# Reviewing a Minibinder Against a Streptococcal Family 8 Glycosyl Transferase

The target is a glycosyl transferase family 8 protein from Streptococcus, possibly one domain of it. The binder covers a surface where two target strands lie open to pairing, with a greasy pocket alongside, a loop that carries an exposed aromatic ring, and charged residues towards the edges. The binder is a minibinder of three helices followed by a strand. Every structure and every outcome below is a model's likely but untested prediction, not a measurement.

Target sequence: MEHLEFLIKALPDVHFHILAHTTFASQVVDLQRYLNVTIYPGFNRYNFENVLSKVDFYLDINHFNEIMNITQEIHNLGKPIFAFDNTSKDPTGGSQIFSSQTPETMVVAIKAYLNSLDK

Starting binder sequence: SVPGDIAEAVYLFEKIKDSSAATEGDPIRFDRLIRRLLREVPPDGATYRELAGLHETPQTENLSVFVRR

Folding the sequences together gives this model.
Amino acid sequence: MEHLEFLIKALPDVHFHILAHTTFASQVVDLQRYLNVTIYPGFNRYNFENVLSKVDFYLDINHFNEIMNITQEIHNLGKPIFAFDNTSKDPTGGSQIFSSQTPETMVVAIKAYLNSLDK
Amino acid sequence: SVPGDIAEAVYLFEKIKDSSAATEGDPIRFDRLIRRLLREVPPDGATYRELAGLHETPQTENLSVFVRR
């Protein structure tokens, strides 16, 4: 995961829903100390579908390949994807891509997107 | 066999990390297999440590992160 805790701390006004495909390591479970974080341990298709249907944006920031075609589902909902240059997996090329060396630039873009929704 | 099961665990790990053919069942199958291996190999050896590291990697990295207002 690239910069996940940094993003959680930088964006306290949004809620992070973190879903495992199996279980979580303890360092991921510890993220529950943040009020704006919910984790979903274990495989649960209902939780995946429910969270996906209500999402405002997706973070393509892990180093594993995409399972369940998530990037396409997010694009079908008309929602943005924010990715780092070393984690981007979106075959459509529609993701917004940021340097992993300057993660604050992703934060700026996310805040601009959220402000556009307040109109 | 233990060596065959280790080879299968490595195959599943590489599949879920790097293959577009991976499905939602593959991480579950990997987790079950690696947990069985960790019960069968000596816990104080290098093989156990390697398998434990392989087991933990998707628990920290293979996550989906959705955000909402």

The binder's strand, Ser64 to Arg68, hydrogen-bonds through its backbone to target residues 15–19 on one side and 56–59 on the other. Helices 1 and 3 close around the target's Phe64, and helix 2 lies near the target's His21, Phe43 and Arg45. Each trial is compared with the reference, the best design so far, which at first is the starting binder.

## Trial 1: E24D, T60V and R69P

Binder Glu24, in helix 2, forms a salt bridge with target Arg45 and rests on Phe43 and Met68. Thr60, in helix 3, sits against Ala25 and Gln27. Arg69, in the loop after the strand, pairs with Asp118, lies over Leu114 and Leu117, and has a backbone hydrogen bond to Asp56.

Looking at E24D, T60V and R69P together, the predicted call is a large loss of binding. The reference is unchanged. The model cannot place the variant with confidence, so there are no new contacts to read. Proline has no charge to offer Asp118, which may contribute, but the three effects cannot be separated.

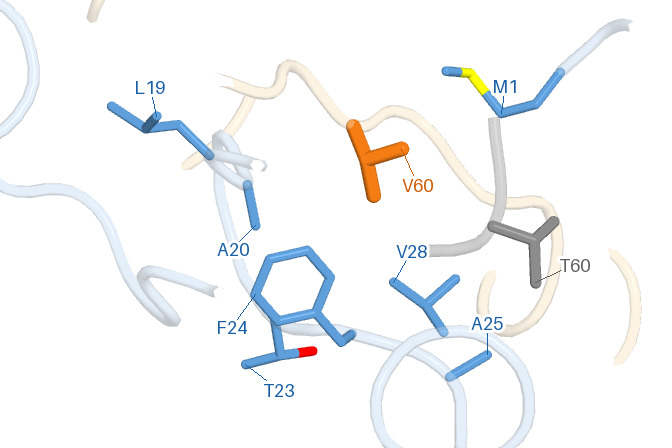
Close-up of T60V, laid onto the earlier design's pose, with target residues including Ala25, Phe24 and Val28 (old side chain gray, new one orange, target blue). In every panel, a dashed line is a polar contact in that particular model; the description keeps to bonds found in a majority of the models.

## Trial 2: T23I, E24I and R69F

Thr23, in the loop before helix 2, only grazes target Ile67. Glu24 and Arg69 hold the salt bridges to Arg45 and Asp118 described above.

In the computational screen, T23I, E24I and R69F are together predicted to weaken binding greatly, and the reference stays. No reliable placement emerges. Two charged side chains become hydrophobic opposite charged target residues, a plausible cause, though not one this trial isolates.

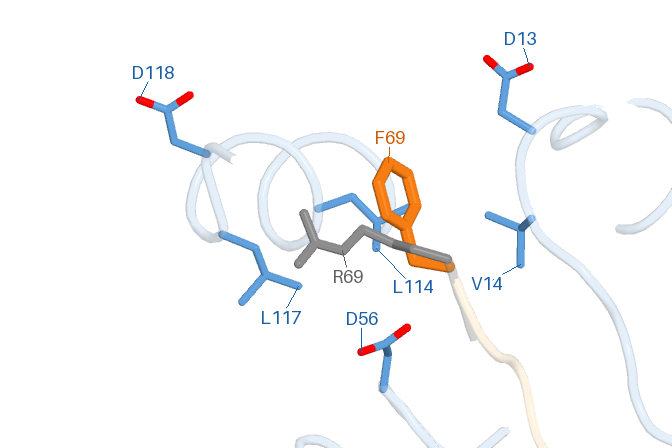
Close-up of R69F near target residues Asp56, Leu114, Leu117 and Asp118.

## Trial 3: E56R and F66E

Glu56, in helix 3, lies at the fringe of target Ala25 and Gln27. Phe66, mid-strand, fills the greasy pocket formed by Leu19, Val51, Val55, Tyr58, Ile70 and Ile74, while its backbone pairs with His17.

On the matter of E56R with F66E, binding is predicted to suffer badly. Neither substitution is kept. The modelled complex is too uncertain to show replacement contacts. A negative charge is probably a poor fit for a pocket lined with hydrophobic side chains.

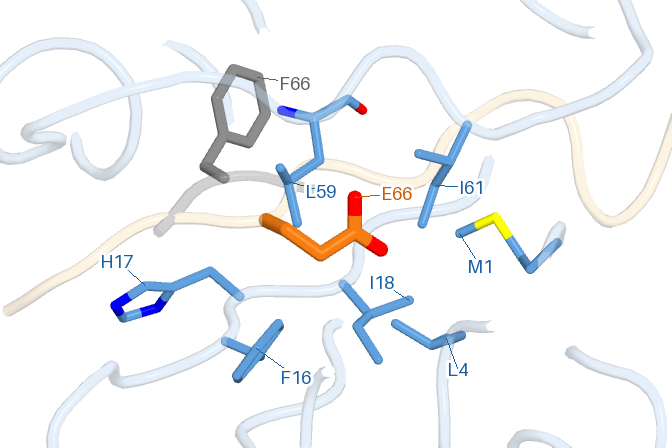
Close-up of F66E, with target residues including Leu4, His17, Ile18 and Leu59.

## Trial 4: T60V and F66R

The same pocket is tested with the opposite charge. Phe66 is again the residue replaced, and Thr60 again gives up its place beside target Ala25 and Gln27.

If the binder is given T60V and F66R, it will likely bind the target far worse. The reference carries on as before. The pose is again unreliable. Arginine is long and charged, so the likely objection is the one raised for glutamate: charge sits badly among greasy neighbors. The share due to T60V is unknown.

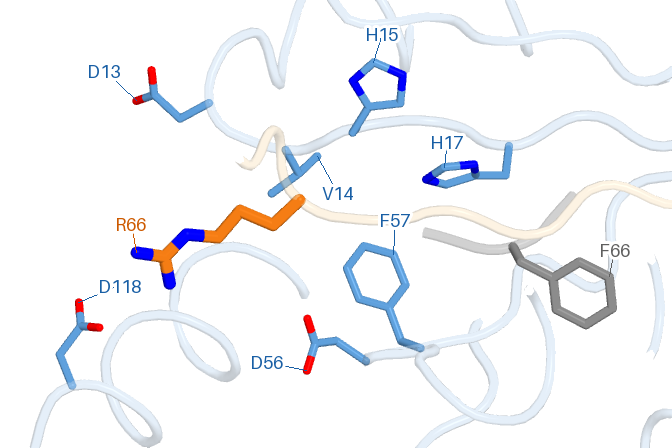
Close-up of F66R, laid onto the earlier design's pose, with target residues including His15, His17, Asp56 and Phe57.

## Trial 5: E24F and E61I

Glu24 makes the salt bridge to target Arg45. Glu61, near the end of helix 3, uses its side chain to hydrogen-bond the backbone of Met1 and also rests on the target's Phe64.

Binding strength for the E24F and E61I variant seems lower than for the reference, by prediction, and the reference holds. The model gives no dependable view of the new side chains. Both substitutions remove a negative charge with a polar partner, which may explain the loss without saying which matters more.

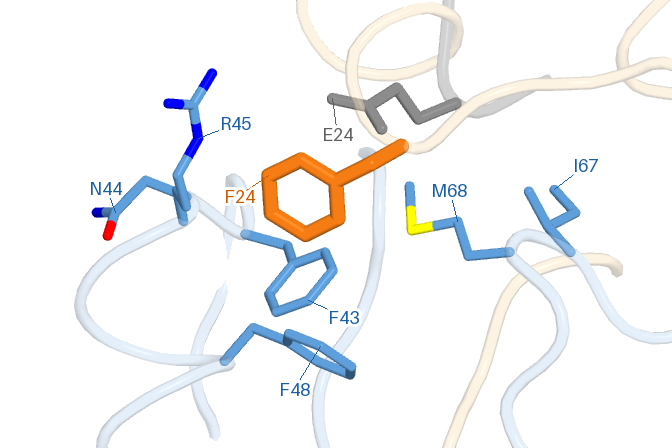
Close-up of E24F near target residues Phe43, Arg45, Phe48 and Met68.

## Trial 6: I28L and Q59N

Ile28, in helix 2, makes only slight contact with target His21 and Thr22. Gln59, in helix 3, hydrogen-bonds Thr23, lies against Thr23, Phe24 and Ala25, and pairs through its backbone with Ala25.

Looking at I28L with Q59N, the predicted call is a large loss of binding. Neither change goes forward, and the new contacts cannot be trusted. Asparagine keeps the amide but is shorter than glutamine, so it may fall short of Thr23. So large an effect is still hard to explain from such modest changes.

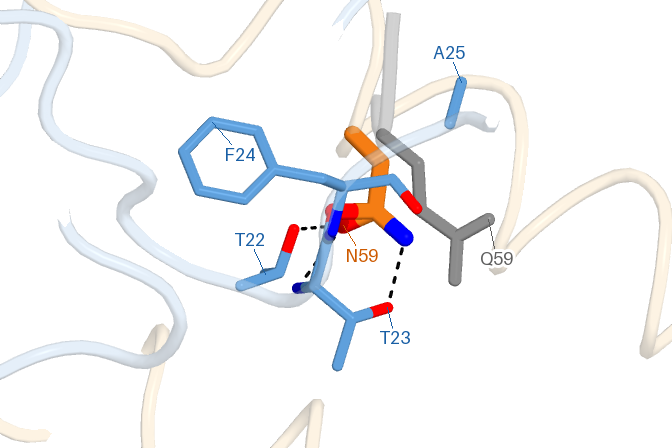
Close-up of Q59N near target residues Thr22, Thr23, Phe24 and Ala25.

## Trial 7: S64V and R69W

Ser64 opens the binder's strand, pairing through its backbone with target Leu19 and hydrogen-bonding His21. Arg69 has its salt bridge with Asp118 and its cover over Leu114 and Leu117.

In the computational screen, S64V with R69W is predicted to weaken binding, so the reference remains. The variant's position is not resolved with confidence. Tryptophan could cover the leucines but cannot answer the charge of Asp118. Valine also gives up the serine's hydroxyl, so the cause stays shared.

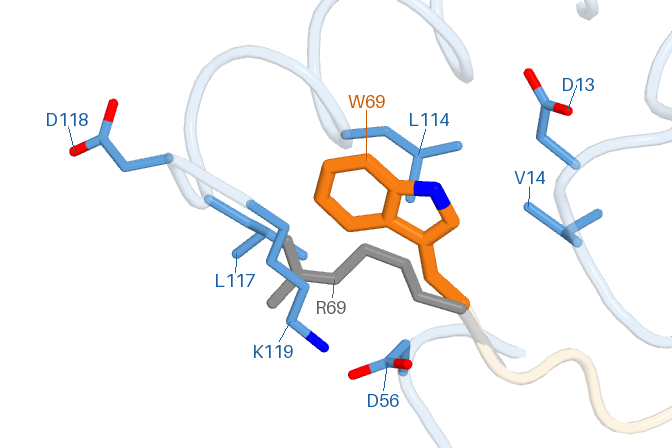
Close-up of R69W near target residues Asp56, Leu114, Leu117 and Asp118.

## Trial 8: Q59E and N62Q

Gln59 reaches target Thr23 as before. Asn62, in the loop between helix 3 and the strand, lies against target His21 and Phe64.

On the matter of Q59E with N62Q, binding is expected to suffer. The reference is kept. No firm pose is available for comparison. Glutamine is longer than asparagine and may crowd the tight loop, but this is a tentative reading, and the contacts do not settle it.

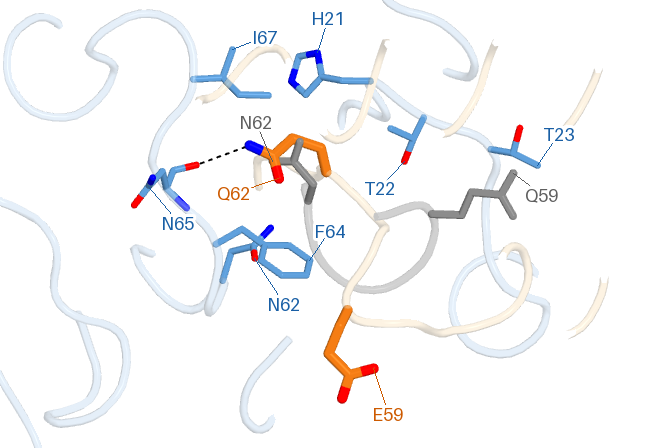
Close-up of Q59E and N62Q near target residues His21, Thr23 and Phe64.

## Trial 9: P58Q and T60I

Pro58, early in helix 3, rests on the target's Phe64. Thr60, one turn of thought further along the same helix, contacts Ala25 and Gln27.

If the binder is given P58Q and T60I, it will likely bind the target far better. Both substitutions are carried forward into a new reference. Gln58 keeps Phe64 and adds a hydrogen bond to Thr22, while Ile60 holds the same two neighbors. Nearby, Glu61 gains contacts with Met1 and His63, though Gln59 loses its backbone bond with Ala25. A polar side chain near Thr22 and a greasier one at position 60 both seem reasonable here, but the credit cannot be divided.

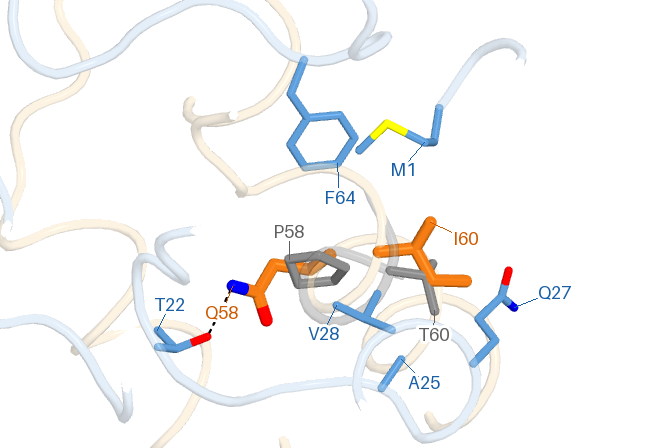
Close-up of P58Q and T60I near target residues Thr22, Ala25, Gln27 and Phe64.

## Trial 10: N62H and R69I

In the new reference, Asn62 pairs through its backbone with target His21 and touches His21 and Phe64. Arg69 keeps its salt bridge to Asp118, its contact with Leu114 and its backbone bond to Asp56.

Binding strength for the N62H and R69I variant seems lower than for the reference in the model, and neither change is adopted. His62 reaches Ile67 but loses the backbone pairing. Ile69 keeps the backbone bond and Leu114, yet has no charge for Asp118, the likelier weakness. Several small gains elsewhere, including a bond from Lys17 to the backbone of His63, do not make up for it.

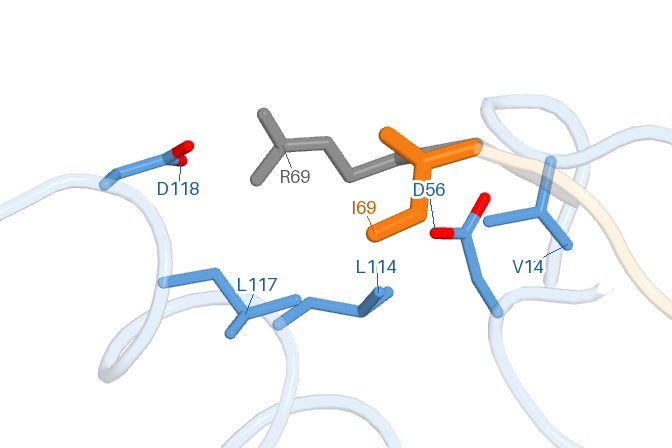
Close-up of R69I near target residues Asp56, Leu114, Leu117 and Asp118.

## Trial 11: I28Y, V67A and R69G

Ile28 again has little contact. Val67, in the strand, lies against target Val14, Phe16, Phe57 and Leu59, with backbone bonds to Asp56 and Phe57. Arg69 holds Asp118.

Looking at I28Y, V67A and R69G together, the predicted call is reduced binding. The reference does not change. Tyr28 gains hydrogen bonds to the backbone of His21 and Phe43, but Ala67 touches only Phe57, Gly69 retains just its backbone bond, and the Glu24–Arg45 salt bridge disappears. Lost side-chain bulk and charge probably outweigh what the tyrosine adds.

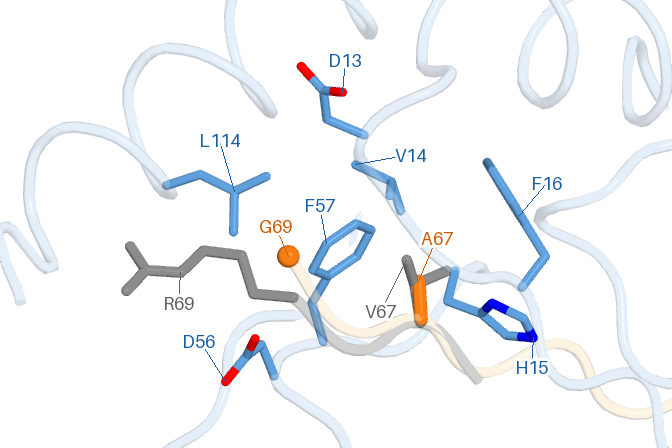
Close-up of V67A and R69G near target residues Val14, Phe16, Phe57 and Leu114.

## Trial 12: Q59E and V67T

Gln59 hydrogen-bonds target Thr23 and rests on Thr23, Phe24 and Ala25. Val67 has the four hydrophobic neighbors just described.

In the computational screen, Q59E with V67T is predicted to leave binding about unchanged, and the reference is retained. Glu59 reproduces the glutamine's contacts. Thr67 keeps all of valine's and adds a hydrogen bond to the backbone of Phe57, while Ser64 loses its bond to His21. Threonine is close to valine in size, which may be why the strand tolerates it.

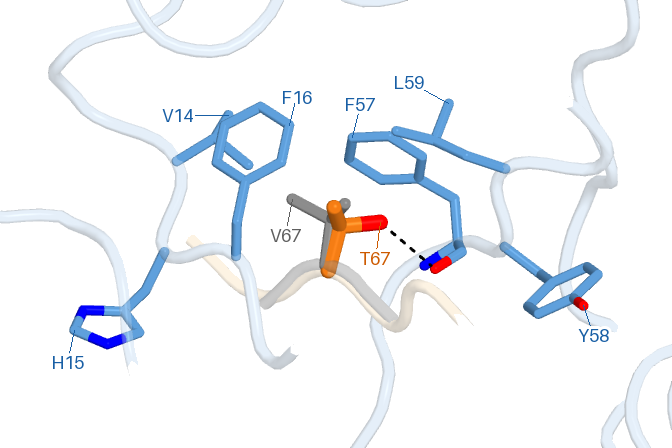
Close-up of V67T near target residues Val14, Phe16, Phe57 and Leu59.

## Trial 13: T23S, E61F and L63I

Thr23 grazes target Ile67. Glu61 hydrogen-bonds the backbone of Met1 and His63 and touches both, along with Phe64. Leu63, just before the strand, nestles among Met1, Ile18, Phe24 and Val28.

On the matter of T23S, E61F and L63I, binding is predicted to suffer badly, so the reference stays in place. Phe61 keeps its neighbors but loses both hydrogen bonds, and Ile63 loses Val28. An aromatic ring cannot replace the carboxylate's bonds, a likely part of the cost, though three changes are mixed here.

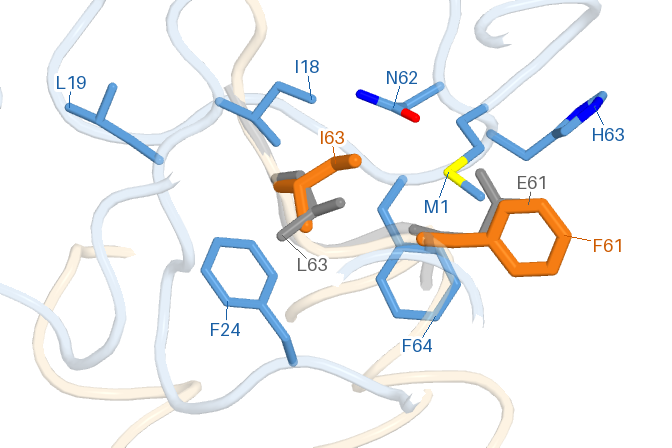
Close-up of E61F and L63I near target residues Met1, Ile18, Phe24, His63 and Phe64.

## Trial 14: I60V and V67L

Ile60, now part of the reference, contacts target Ala25 and Gln27. Val67 fills its place against Val14, Phe16, Phe57 and Leu59.

If the binder is given I60V and V67L, it will likely bind the target worse. Neither enters the reference. Val60 loses Ala25, consistent with its smaller size. Leu67 shows the same contacts as valine, so its contribution remains unclear.

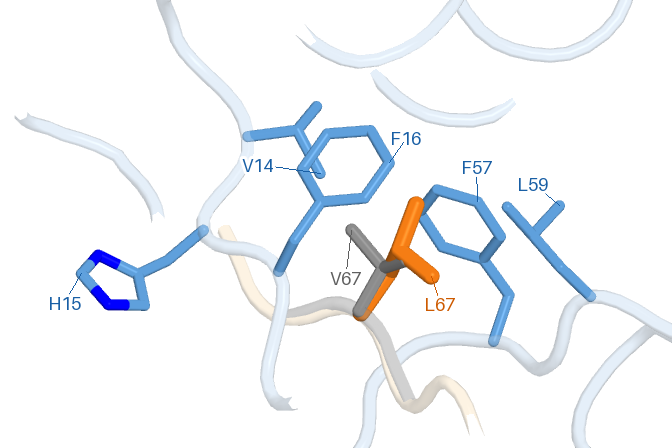
Close-up of V67L near target residues Val14, Phe16, Phe57 and Leu59.

## Trial 15: K17L and A22R

Lys17, in helix 1, lies on the target's Phe64 and pairs through its backbone with Asn65. Ala22, in the following loop, just brushes Ile67.

Binding strength for the K17L and A22R variant seems far lower than for the reference, by prediction, and the reference is untouched. Leu17 still covers Phe64, and Arg22 gains a hydrogen bond to Asn69. However, Ser19 loses its backbone bond to Asn65 and Glu24 loses Phe43. These shifts suggest a disturbed loop, but they do not fully explain so large a drop.

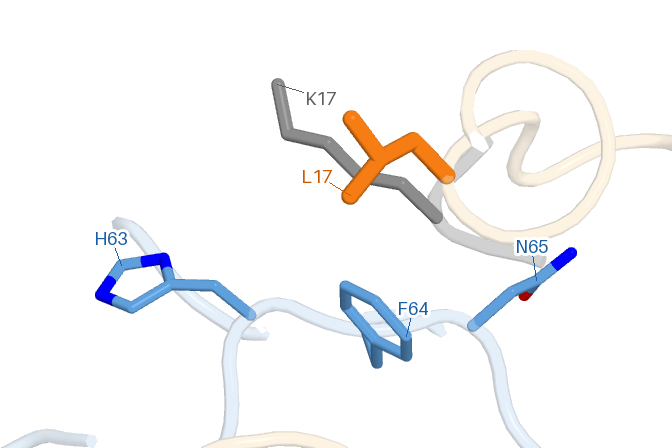
Close-up of K17L near target residues His63, Phe64 and Asn65.

## Trial 16: K17L, S20L and I60H

Lys17 and Ile60 have the roles given above. Ser20, in the loop after helix 1, comes only marginally near target Asn65.

Looking at K17L, S20L and I60H together, the predicted call is a large loss of binding. All three are set aside. The model offers no trustworthy pose. Histidine is more polar than isoleucine and may suit the spot beside Ala25 less well, but the trial does not isolate it.

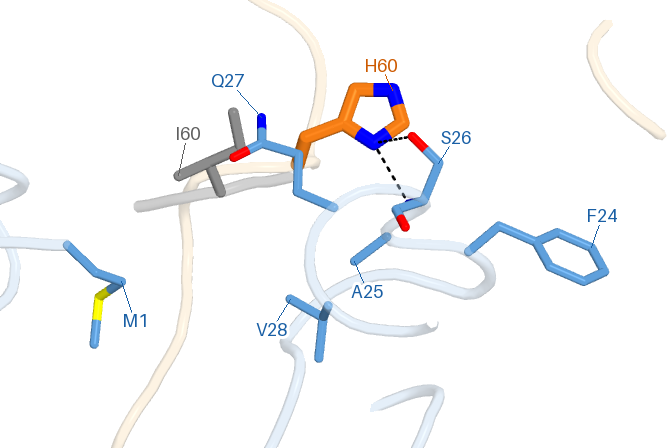
Close-up of I60H near target residues Met1, Ala25, Gln27 and Val28.

## Trial 17: S20R, P27L and S64F

Ser20 has almost no contact. Pro27, in helix 2, rests on target Ile67. Ser64 pairs through its backbone with Leu19, hydrogen-bonds His21 and touches Phe48.

In the computational screen, S20R, P27L and S64F are together predicted to strengthen binding, and all three join the reference. Arg20 forms a salt bridge with Glu66, bonds the backbone of Lys89 and covers Pro91. Leu27 adds His21. Phe64 of the binder keeps its backbone pairing and spreads over Leu19, His21, Phe48, Met68 and Ile70. New charge pairing and hydrophobic cover probably both help, in unknown proportion, despite the loss of Ser19's backbone bond to Asn65.

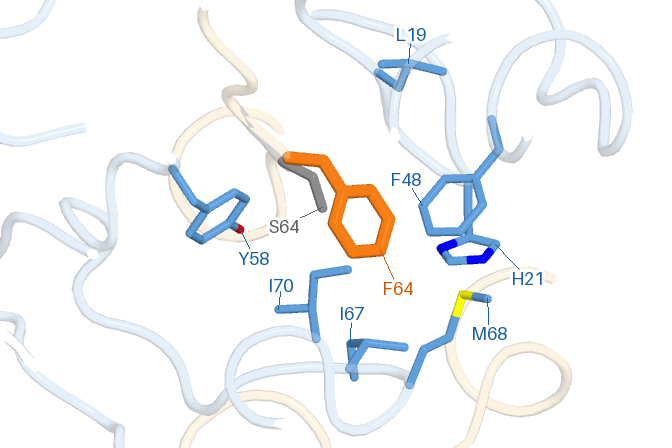
Close-up of S64F near target residues Leu19, His21, Phe48, Met68 and Ile70.

## Trial 18: Q59M, E61S and N62M

Gln59 hydrogen-bonds both the side chain and backbone of target Thr23. Glu61 bonds the backbone of Met1 and His63, and the side chain of His63. Asn62 touches the target's Phe64.

On the matter of Q59M, E61S and N62M, binding is predicted to suffer badly, leaving the reference as it was. The new arrangement is not reliably modelled. Methionine cannot supply glutamine's hydrogen bonds, and serine is shorter and uncharged, so lost polar contacts are a fair suspicion.

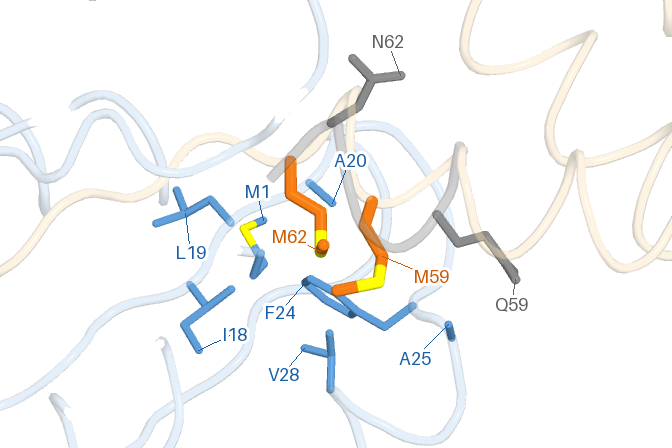
Close-up of Q59M and N62M, with target residues including Met1, Leu19, Phe24 and Ala25.

## Trial 19: L27H, Q58L and N62S

Leu27 contacts target His21 and Ile67. Gln58 hydrogen-bonds Thr22 and lies on Phe64, which Asn62 also touches.

If the binder is given L27H, Q58L and N62S, it will likely bind the target about equally well. The reference is kept. His27 loses His21, Leu58 loses Thr22, and Ser62 makes only light contact. Glu61 regains Met1, and the binder's Phe64 reaches Ile67. These small losses and gains may roughly cancel.

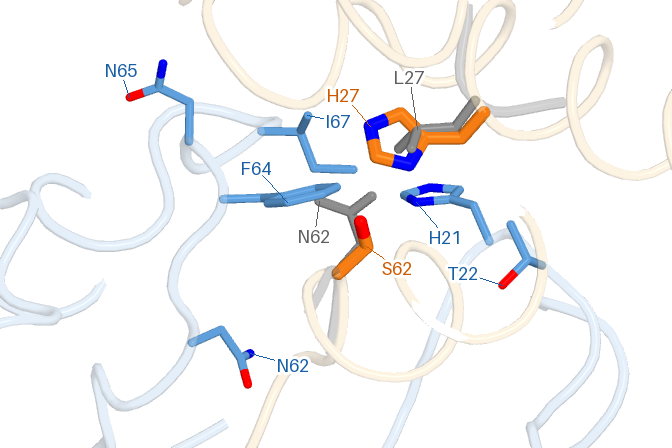
Close-up of L27H and N62S near target residues His21, Phe64 and Ile67.

## The best design

The best predicted design is the reference from Trial 17, carrying S20R, P27L, P58Q, T60I and S64F. It is predicted to bind far better than the starting binder.

Final binder sequence: SVPGDIAEAVYLFEKIKDSRAATEGDLIRFDRLIRRLLREVPPDGATYRELAGLHETQQIENLFVFVRR

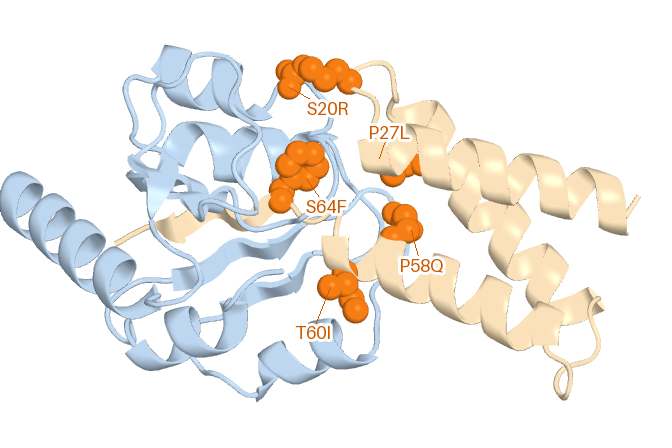
The whole final complex, with the target pale blue, the binder pale orange and the side chains that differ from the start shown as orange spheres.

## What this target wants from a binder

The predictions favor a strand that pairs with both open target strands and puts hydrophobic side chains on the greasy surface. Position 66 wants phenylalanine; both charged replacements accompany large losses. Position 67 favors valine, with threonine apparently tolerated, while alanine and leucine appear only in weaker variants. Phenylalanine at 64 belongs to an improved set, whereas valine there came with a loss.

At the edges, charge should match charge. Arg69 faces Asp118, and every replacement tried accompanies a loss. Glu24 faces Arg45 and shows the same pattern, as does Glu61 with its bonds to Met1 and His63. All were tested alongside other changes, so the evidence is consistent rather than conclusive. Arg20, opposite Glu66, looks promising on the same terms.

Helix 3 needs a mix. Isoleucine at 60 is favored over the valine and histidine tried later, and a polar residue able to reach Thr23 suits 59: glutamine is safest, glutamate has mixed results, and asparagine and methionine appear only in losing sets. Position 58 seems more flexible, since both glutamine and leucine occur in strong predicted designs. Lys17 is best left alone, as both leucine variants fall far behind.

The main things to avoid are charge in the Phe66 pocket, and uncharged side chains where Arg69 or Glu24 now sits. Testing the five adopted substitutions singly would show which of them matter.